Minibinder mutations against a Sphingopyxis phage tail protein

The target was a phage tail protein from Sphingopyxis, possibly a single domain of it.

Target sequence: MSDAPAPSATKQPVWKECKFEHGFVRGDKVITDIRLRKPKGGELRGLNLQDLMAADVNAIITVLPRISDPIMTVADAESLEADDIAEAGGVITGFFFNSAQRAMIEKLTSTN

Starting binder: QSEAEQMTEVMQIMAAHMKRIAEANGIDFPFDELDEVLRLREEAVAEGDEEGEEETFQRFKRMLQEFRRMVEEARRRERRRRRRQ

Here is the predicted structure of the unmutated complex.
């Protein structure tokens, strides 16, 4: 048996940075740098996976409070401007690509 | 599903996101041309036309590079507009 603390019997989370152009207000500060965790099945409950893959605005606003660090409320997610919603959507969609698809994205986005 | 078909699906997903980003940033980008590139890609893949597959890949890549440049410029312009105290 193993007493090693990490990685334990749980899967290690996958985090991606998400940088907002405008961000959301927290107290006296505007938060523009967050990270998003790859959703687990429970966090997808009530969501249509095809809507997340298509970066549907309602799906993005719904899932953000479940996966963001620092924690976002629904109100925080609803306060994001359209370009920041699009940024979050891109990061979230990226979680559903397999390794072959990610390699394909790298080929498409490489400078050469 | 083949690698060529998988790449086409990735391109389609990326194009959908590009359209949402353009809308959010007020960018006027020639999506009719991008849609044509994707249509030609689908035809090339269906026919096993490797030259067409490579050509449409490179056209998409060039259009994506231009789009990303336009997004950055739009965001820089917006930041300058808003920086007044």
């Amino acid at each position: 048996m193993s007493d090693a603390p990490a990685p334990s019997a749980t899967k290690q989370p996958v985090w991606k940075e998400c940088k907002f152009e405008h961000g959301f207000v927290r107290g006296d500060k505007v938060i523009t740098d967050i990270r998003l965790r790859k959703p687990k099945g429970g966090e997808l409950r009530g969501l249509n996976l095809q809507d997340l893959m298509a970066a549907d605005v309602n799906a993005i606003i719904t899932v953000l409070p479940r996966i963001s660090d620092p924690i976002m409320t629904v109100a925080d997610a609803e306060s994001l401007e359209a370009d920041d919603i699009a940024e979050a959507g891109g990061v979230i969609t990226g979680f559903f690509f397999n390794s072959a698809q990610r390699a394909m994205i790298e080929k498409l986005t490489s400078t050469n | 599903q083949s690698e060529a078909e998988q790449m086409t699906e990735v391109m389609q997903i990326m194009a959908a996101h590009m359209k949402r980003i353009a809308e959010a940033n007020g960018i006027d980008f020639p999506f009719d041309e991008l849609d044509e590139v994707l249509r030609l890609r689908e035809e090339a893949v269906a026919e096993g036309d490797e030259e067409g597959e490579e050509e449409t890949f490179q056209r998409f890549k060039r259009m994506l590079q231009e789009f990303r440049r336009m997004v950055e410029e739009a965001r820089r312009r917006e930041r300058r507009r808003r920086r007044r105290q």

Nothing was tested at the bench; all structures and effects on binding were predicted by a model.

The first trial was R20H, and the short version was likely no change in binding. R20, on the binder's first helix, had rested against target A55 and hydrogen-bonded to the backbone of A54 and A55. Histidine kept the packing and the bond to A54, which apparently sufficed. The starting design remained the incumbent, the best so far.

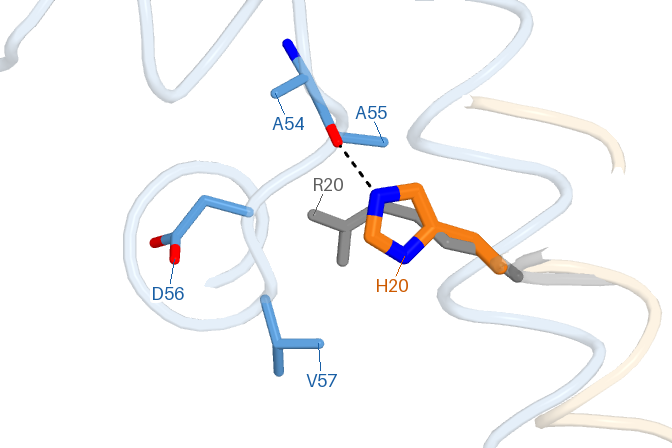
R20H beside target A54, A55, D56 and V57, with the old side chain in gray, the new one in orange and target residues in blue. Here and below, any dashes link polar atoms that lie close in one sampled model; the text follows the consensus of the predictions, so the two can differ.

With R75K, the binder was expected to hold the target much as before. R75, on the binder's third helix, had formed a salt bridge with target E87. Lysine, also long and positively charged, formed the same bridge. The incumbent stayed.

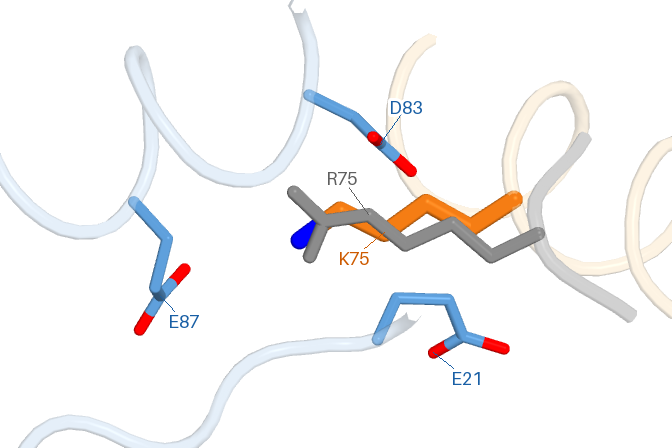
R75K with target E21, D83 and E87.

Predicted binding by the R75N variant trailed that of the incumbent. Short, neutral asparagine gave up the E87 salt bridge, instead touching target H22 and E81 and hydrogen-bonding to D83. The pose shifted, and binder H17 came away from target T93. Together with the lysine result, this suggested that the acidic patch needed a positive charge at position 75.

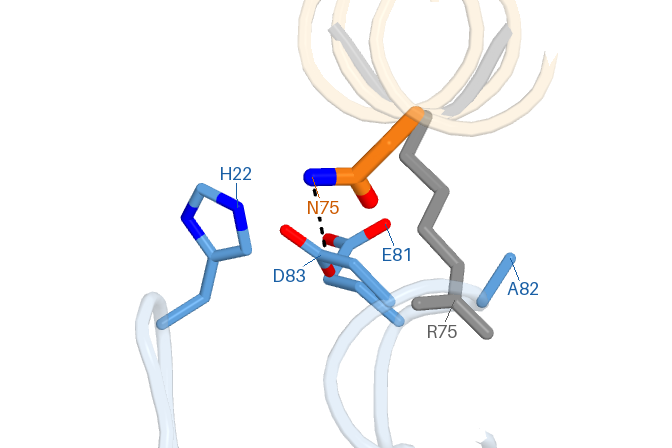
R75N with target H22, E81, A82 and D83, the old binder laid onto the new pose.

Given V10A, the binder was predicted to bind the target worse. V10, on the first helix, had nestled against Q101, M104 and I105 of a target helix, whereas alanine reached only M104. The smaller side chain probably left this largely hydrophobic spot underfilled, and a new salt bridge from binder E3 to target K107 did not compensate.

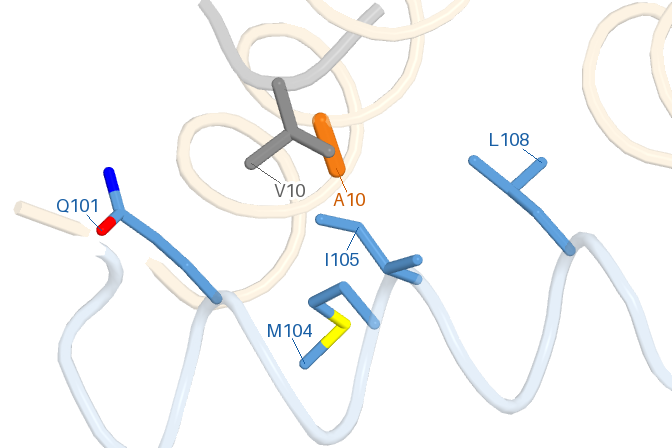
V10A with target Q101, M104, I105 and L108.

The R20K variant bound about as well as the incumbent in the model. Lysine lost arginine's backbone hydrogen bonds and only grazed target A54 and A55, while binder E3 gained a salt bridge to target K107. Since histidine had also been tolerated, arginine's particular contacts seemed dispensable. The mutation was not kept.

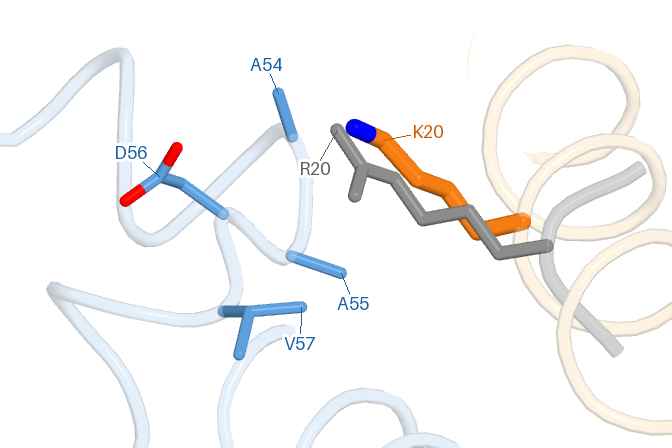
R20K with target A54, A55, D56 and V57.

The next trial combined Q6M and A22G, and the upshot was likely better binding. Binder Q6 had touched target M104, and methionine lay against both M104 and Q101, plausibly extending the hydrophobic surface beside binder V10. Position 22, also on the first helix, had no lasting target contact as either alanine or glycine. Neither mutation was tested alone, so the credit could not be divided. Both were carried into the new incumbent.

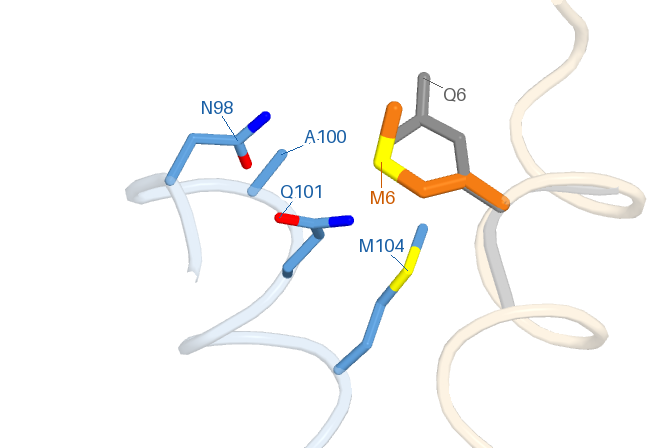
Q6M with target N98, A100, Q101 and M104.

With F60S, the binder was expected to bind about as avidly as the incumbent. F60, on the third helix, had leaned on target L108, which serine hardly reached. Binder M14 also lost its contact with target I105. The ring may have been expendable because other binder side chains surrounded L108, but the incumbent kept it.

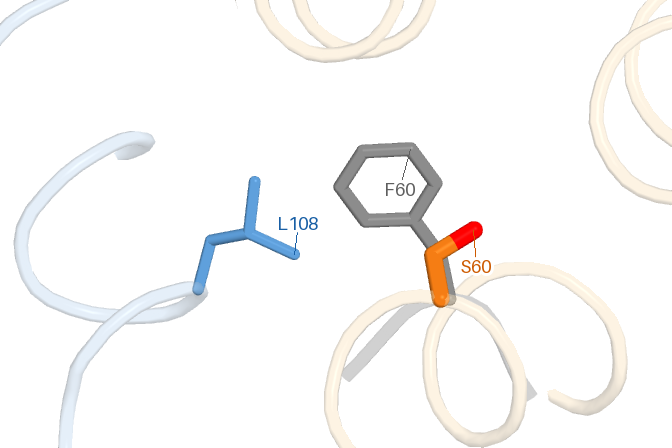
F60S with target L108.

Modelled binding by the H17Q variant fell short of the incumbent's. H17, on the first helix, had packed against target A55 and T93 and hydrogen-bonded to T93 and the backbone of M53. Glutamine preserved only the bond to T93. A polar group alone thus seemed insufficient, and the flat ring probably fitted the site better.

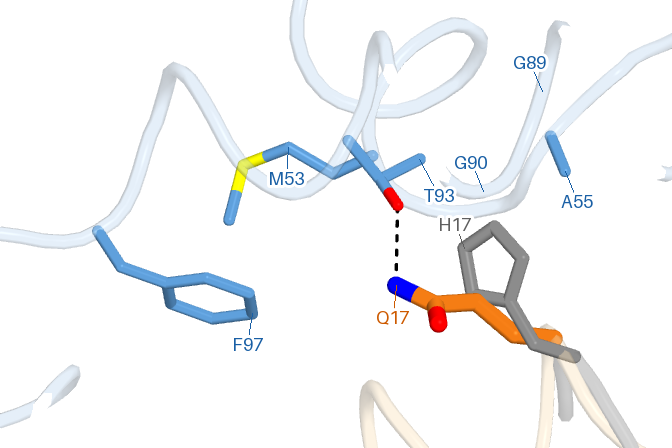
H17Q with target M53, A55, G89, G90, T93 and F97.

Given M7S and V10D together, the binder was predicted to bind far worse. Binder M7 had covered target M104 and L108, next to V10 on Q101, M104 and I105. The variant could not be placed reliably on the target, so its contacts were unknown. Small polar serine and charged aspartate were both poor chemical matches for this greasy surface, though their separate effects could not be told apart.

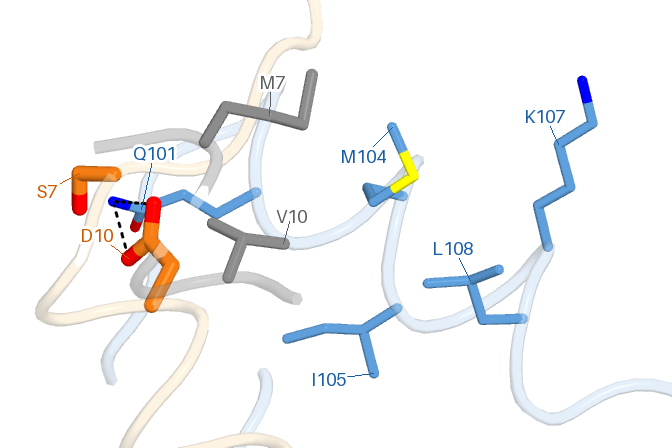
V10D and M7S with target Q101, M104, I105, K107 and L108.

The I21V variant was computed to bind about as well as the incumbent. Isoleucine at this first-helix position had only brushed target A86, and valine did the same, so the missing carbon probably mattered little. Binder I13 and H17 lost their contacts with target M53 at no evident cost. Isoleucine was retained.

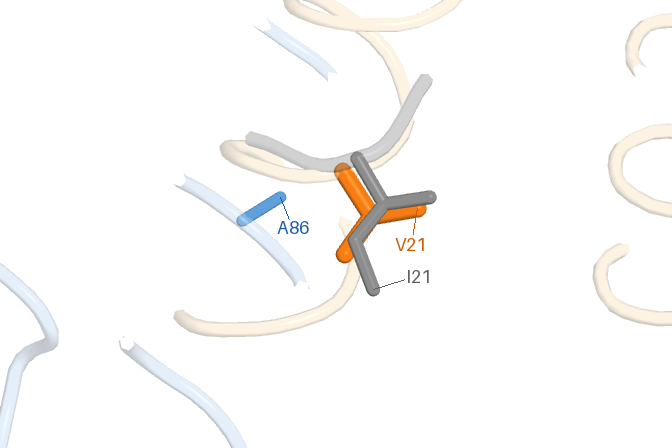
I21V with target A86.

For V10Q, the short version was likely much worse binding. Glutamine still touched target M104 and I105, but traded Q101 for L108. Nearby, binder M6 lost target Q101 and binder M14 lost target I105. A longer side chain with a polar tip probably disturbed the packing. Along with the alanine and aspartate variants, this pointed to a need for a nonpolar residue of about valine's size.

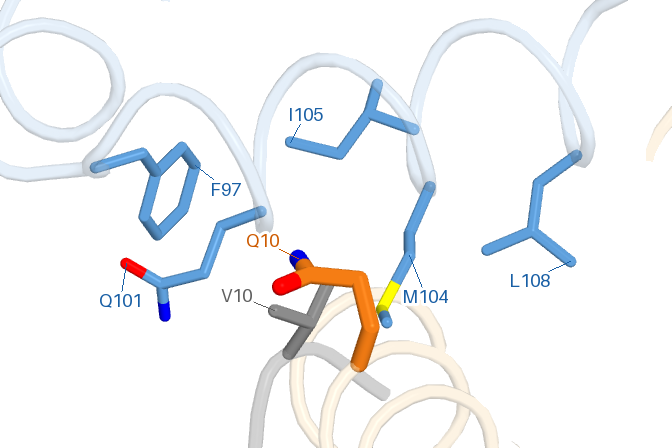
V10Q with target F97, Q101, M104, I105 and L108.

With M6W, the binder was expected to bind less avidly. Tryptophan kept methionine's contacts with target Q101 and M104 and added N98 and A100, while farther along the helix binder I13 and H17 lost target M53. Those losses had been tolerated with I21V, so they did not readily explain the result. The rigid, bulky ring may simply have fitted less well than flexible methionine, despite touching more of the target.

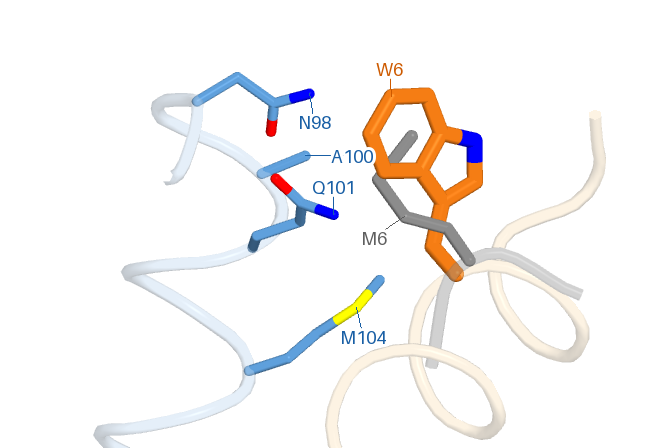
M6W with target N98, A100, Q101 and M104.

Predicted binding by the M70R variant surpassed that of the incumbent. Position 70, on the third helix, made no sustained contact with the target before or after. Binder I21 settled against target A86, while binder I13 and H17 lost M53. The contacts gave no clear reason for the gain, which may have been indirect. This variant became the incumbent.

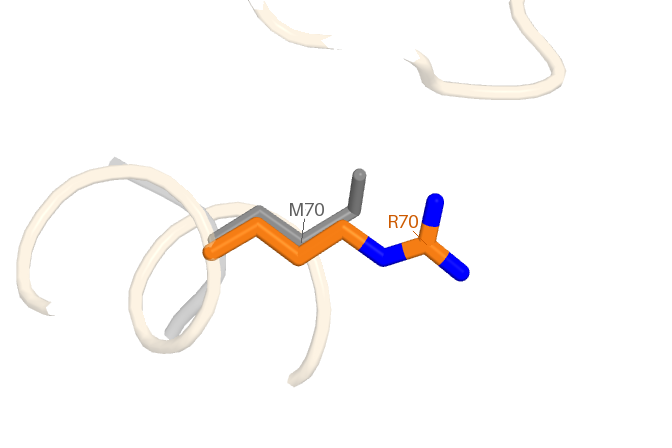
M70R, with no target residue close enough to be drawn.

Given M11H and F57Y together, the binder was predicted to bind far worse. Binder M11, on the first helix, had pressed against target L108, and F57, on the third, against K107 and L108. The model found no dependable arrangement for the new complex. Both mutations brought polar groups toward the leucine, a plausible cause, but neither could be blamed individually.

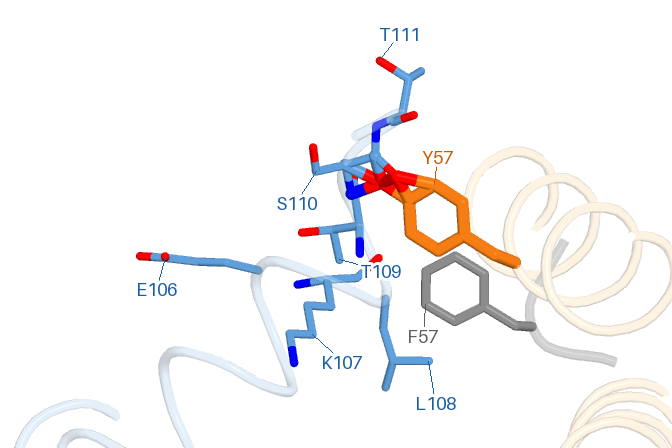
F57Y with target E106, K107, L108, T109, S110 and T111.

The F57I variant bound the target better in the model. Isoleucine kept phenylalanine's contact with target K107 but no longer reached L108. Binder E54 gained a salt bridge to K107, while binder K61 lost its hydrogen bond to that residue's backbone. The smaller nonpolar side chain may have supported the lysine's carbon chain while leaving room for the charge pair. F57I was added to the incumbent.

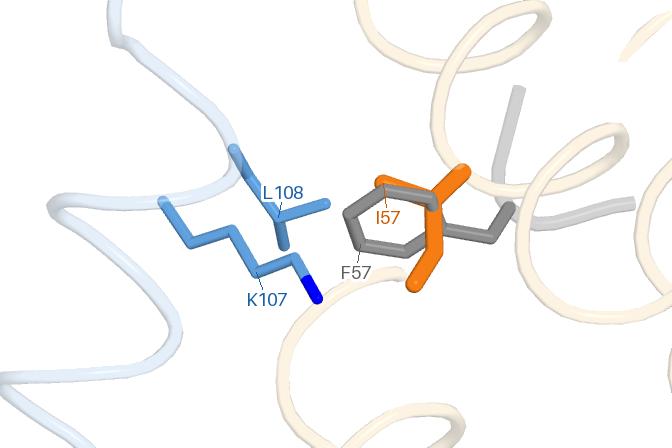
F57I with target K107 and L108.

For R79L, the verdict was likely much worse binding. R79, toward the end of the binder's third helix, had formed a salt bridge with E21 in a target loop. Leucine made no stable target contact, and the bridge between binder R75 and target E87 disappeared too. The arginine probably helped anchor this end of the helix.

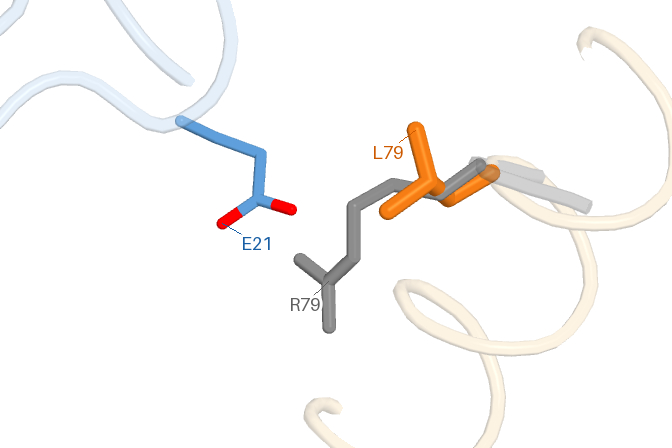
R79L with target E21.

With R82L, the binder was expected to bind far less avidly. Binder R82 had lain against target H22, hydrogen-bonded to it and formed a salt bridge with target E81. Leucine kept none of these, and binder N25 lost its hydrogen bond to target D83. These polar loops appeared to need arginine's reach and charge.

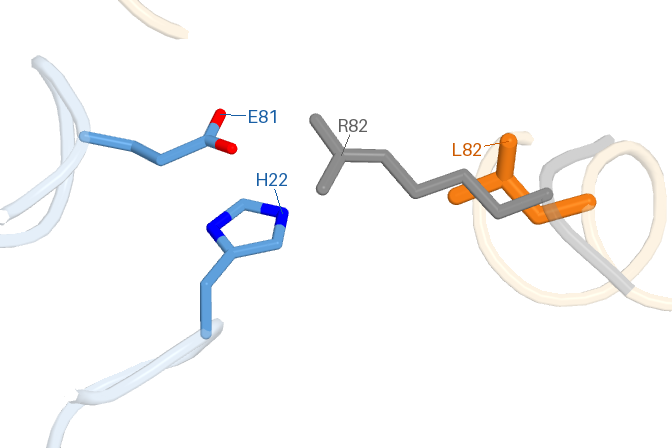
R82L with target H22 and E81.

The best design overall carried Q6M, A22G, F57I and M70R. It was predicted to bind far better than the starting design, and its interface was modelled with confidence.

Final binder: QSEAEMMTEVMQIMAAHMKRIGEANGIDFPFDELDEVLRLREEAVAEGDEEGEEETIQRFKRMLQEFRRRVEEARRRERRRRRRQ

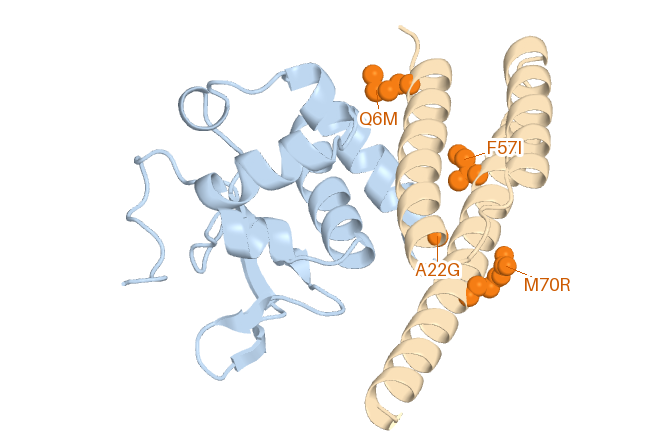
The whole final complex, with the target in pale blue, the binder in pale orange and the side chains that differ from the start as orange spheres.

The predictions favored a binder that met both a hydrophobic and an acidic patch. Target M104, I105 and L108 were covered by nonpolar side chains at binder positions 6, 7, 10, 11 and 14. Valine was the best residue tried at 10, and methionine did better than tryptophan at 6. Beside target K107, isoleucine was preferred to phenylalanine at binder position 57, with binder E54 supplying a salt bridge. Histidine was preferred to glutamine at 17. Positions 20, 21 and 60 tolerated the substitutions tried, and arginine helped at 70 without touching the target.

Target E21, E81, D83 and E87 called for long, positively charged side chains: arginine or lysine at binder position 75, and arginine at 79 and 82. The changes most disfavored by the predictions were replacing either of the latter arginines with leucine and bringing polar or charged groups onto the hydrophobic patch at position 10 or, in paired mutations, around it. Shrinking position 10, adding bulk at 6 and removing the charge at 75 were also disfavored.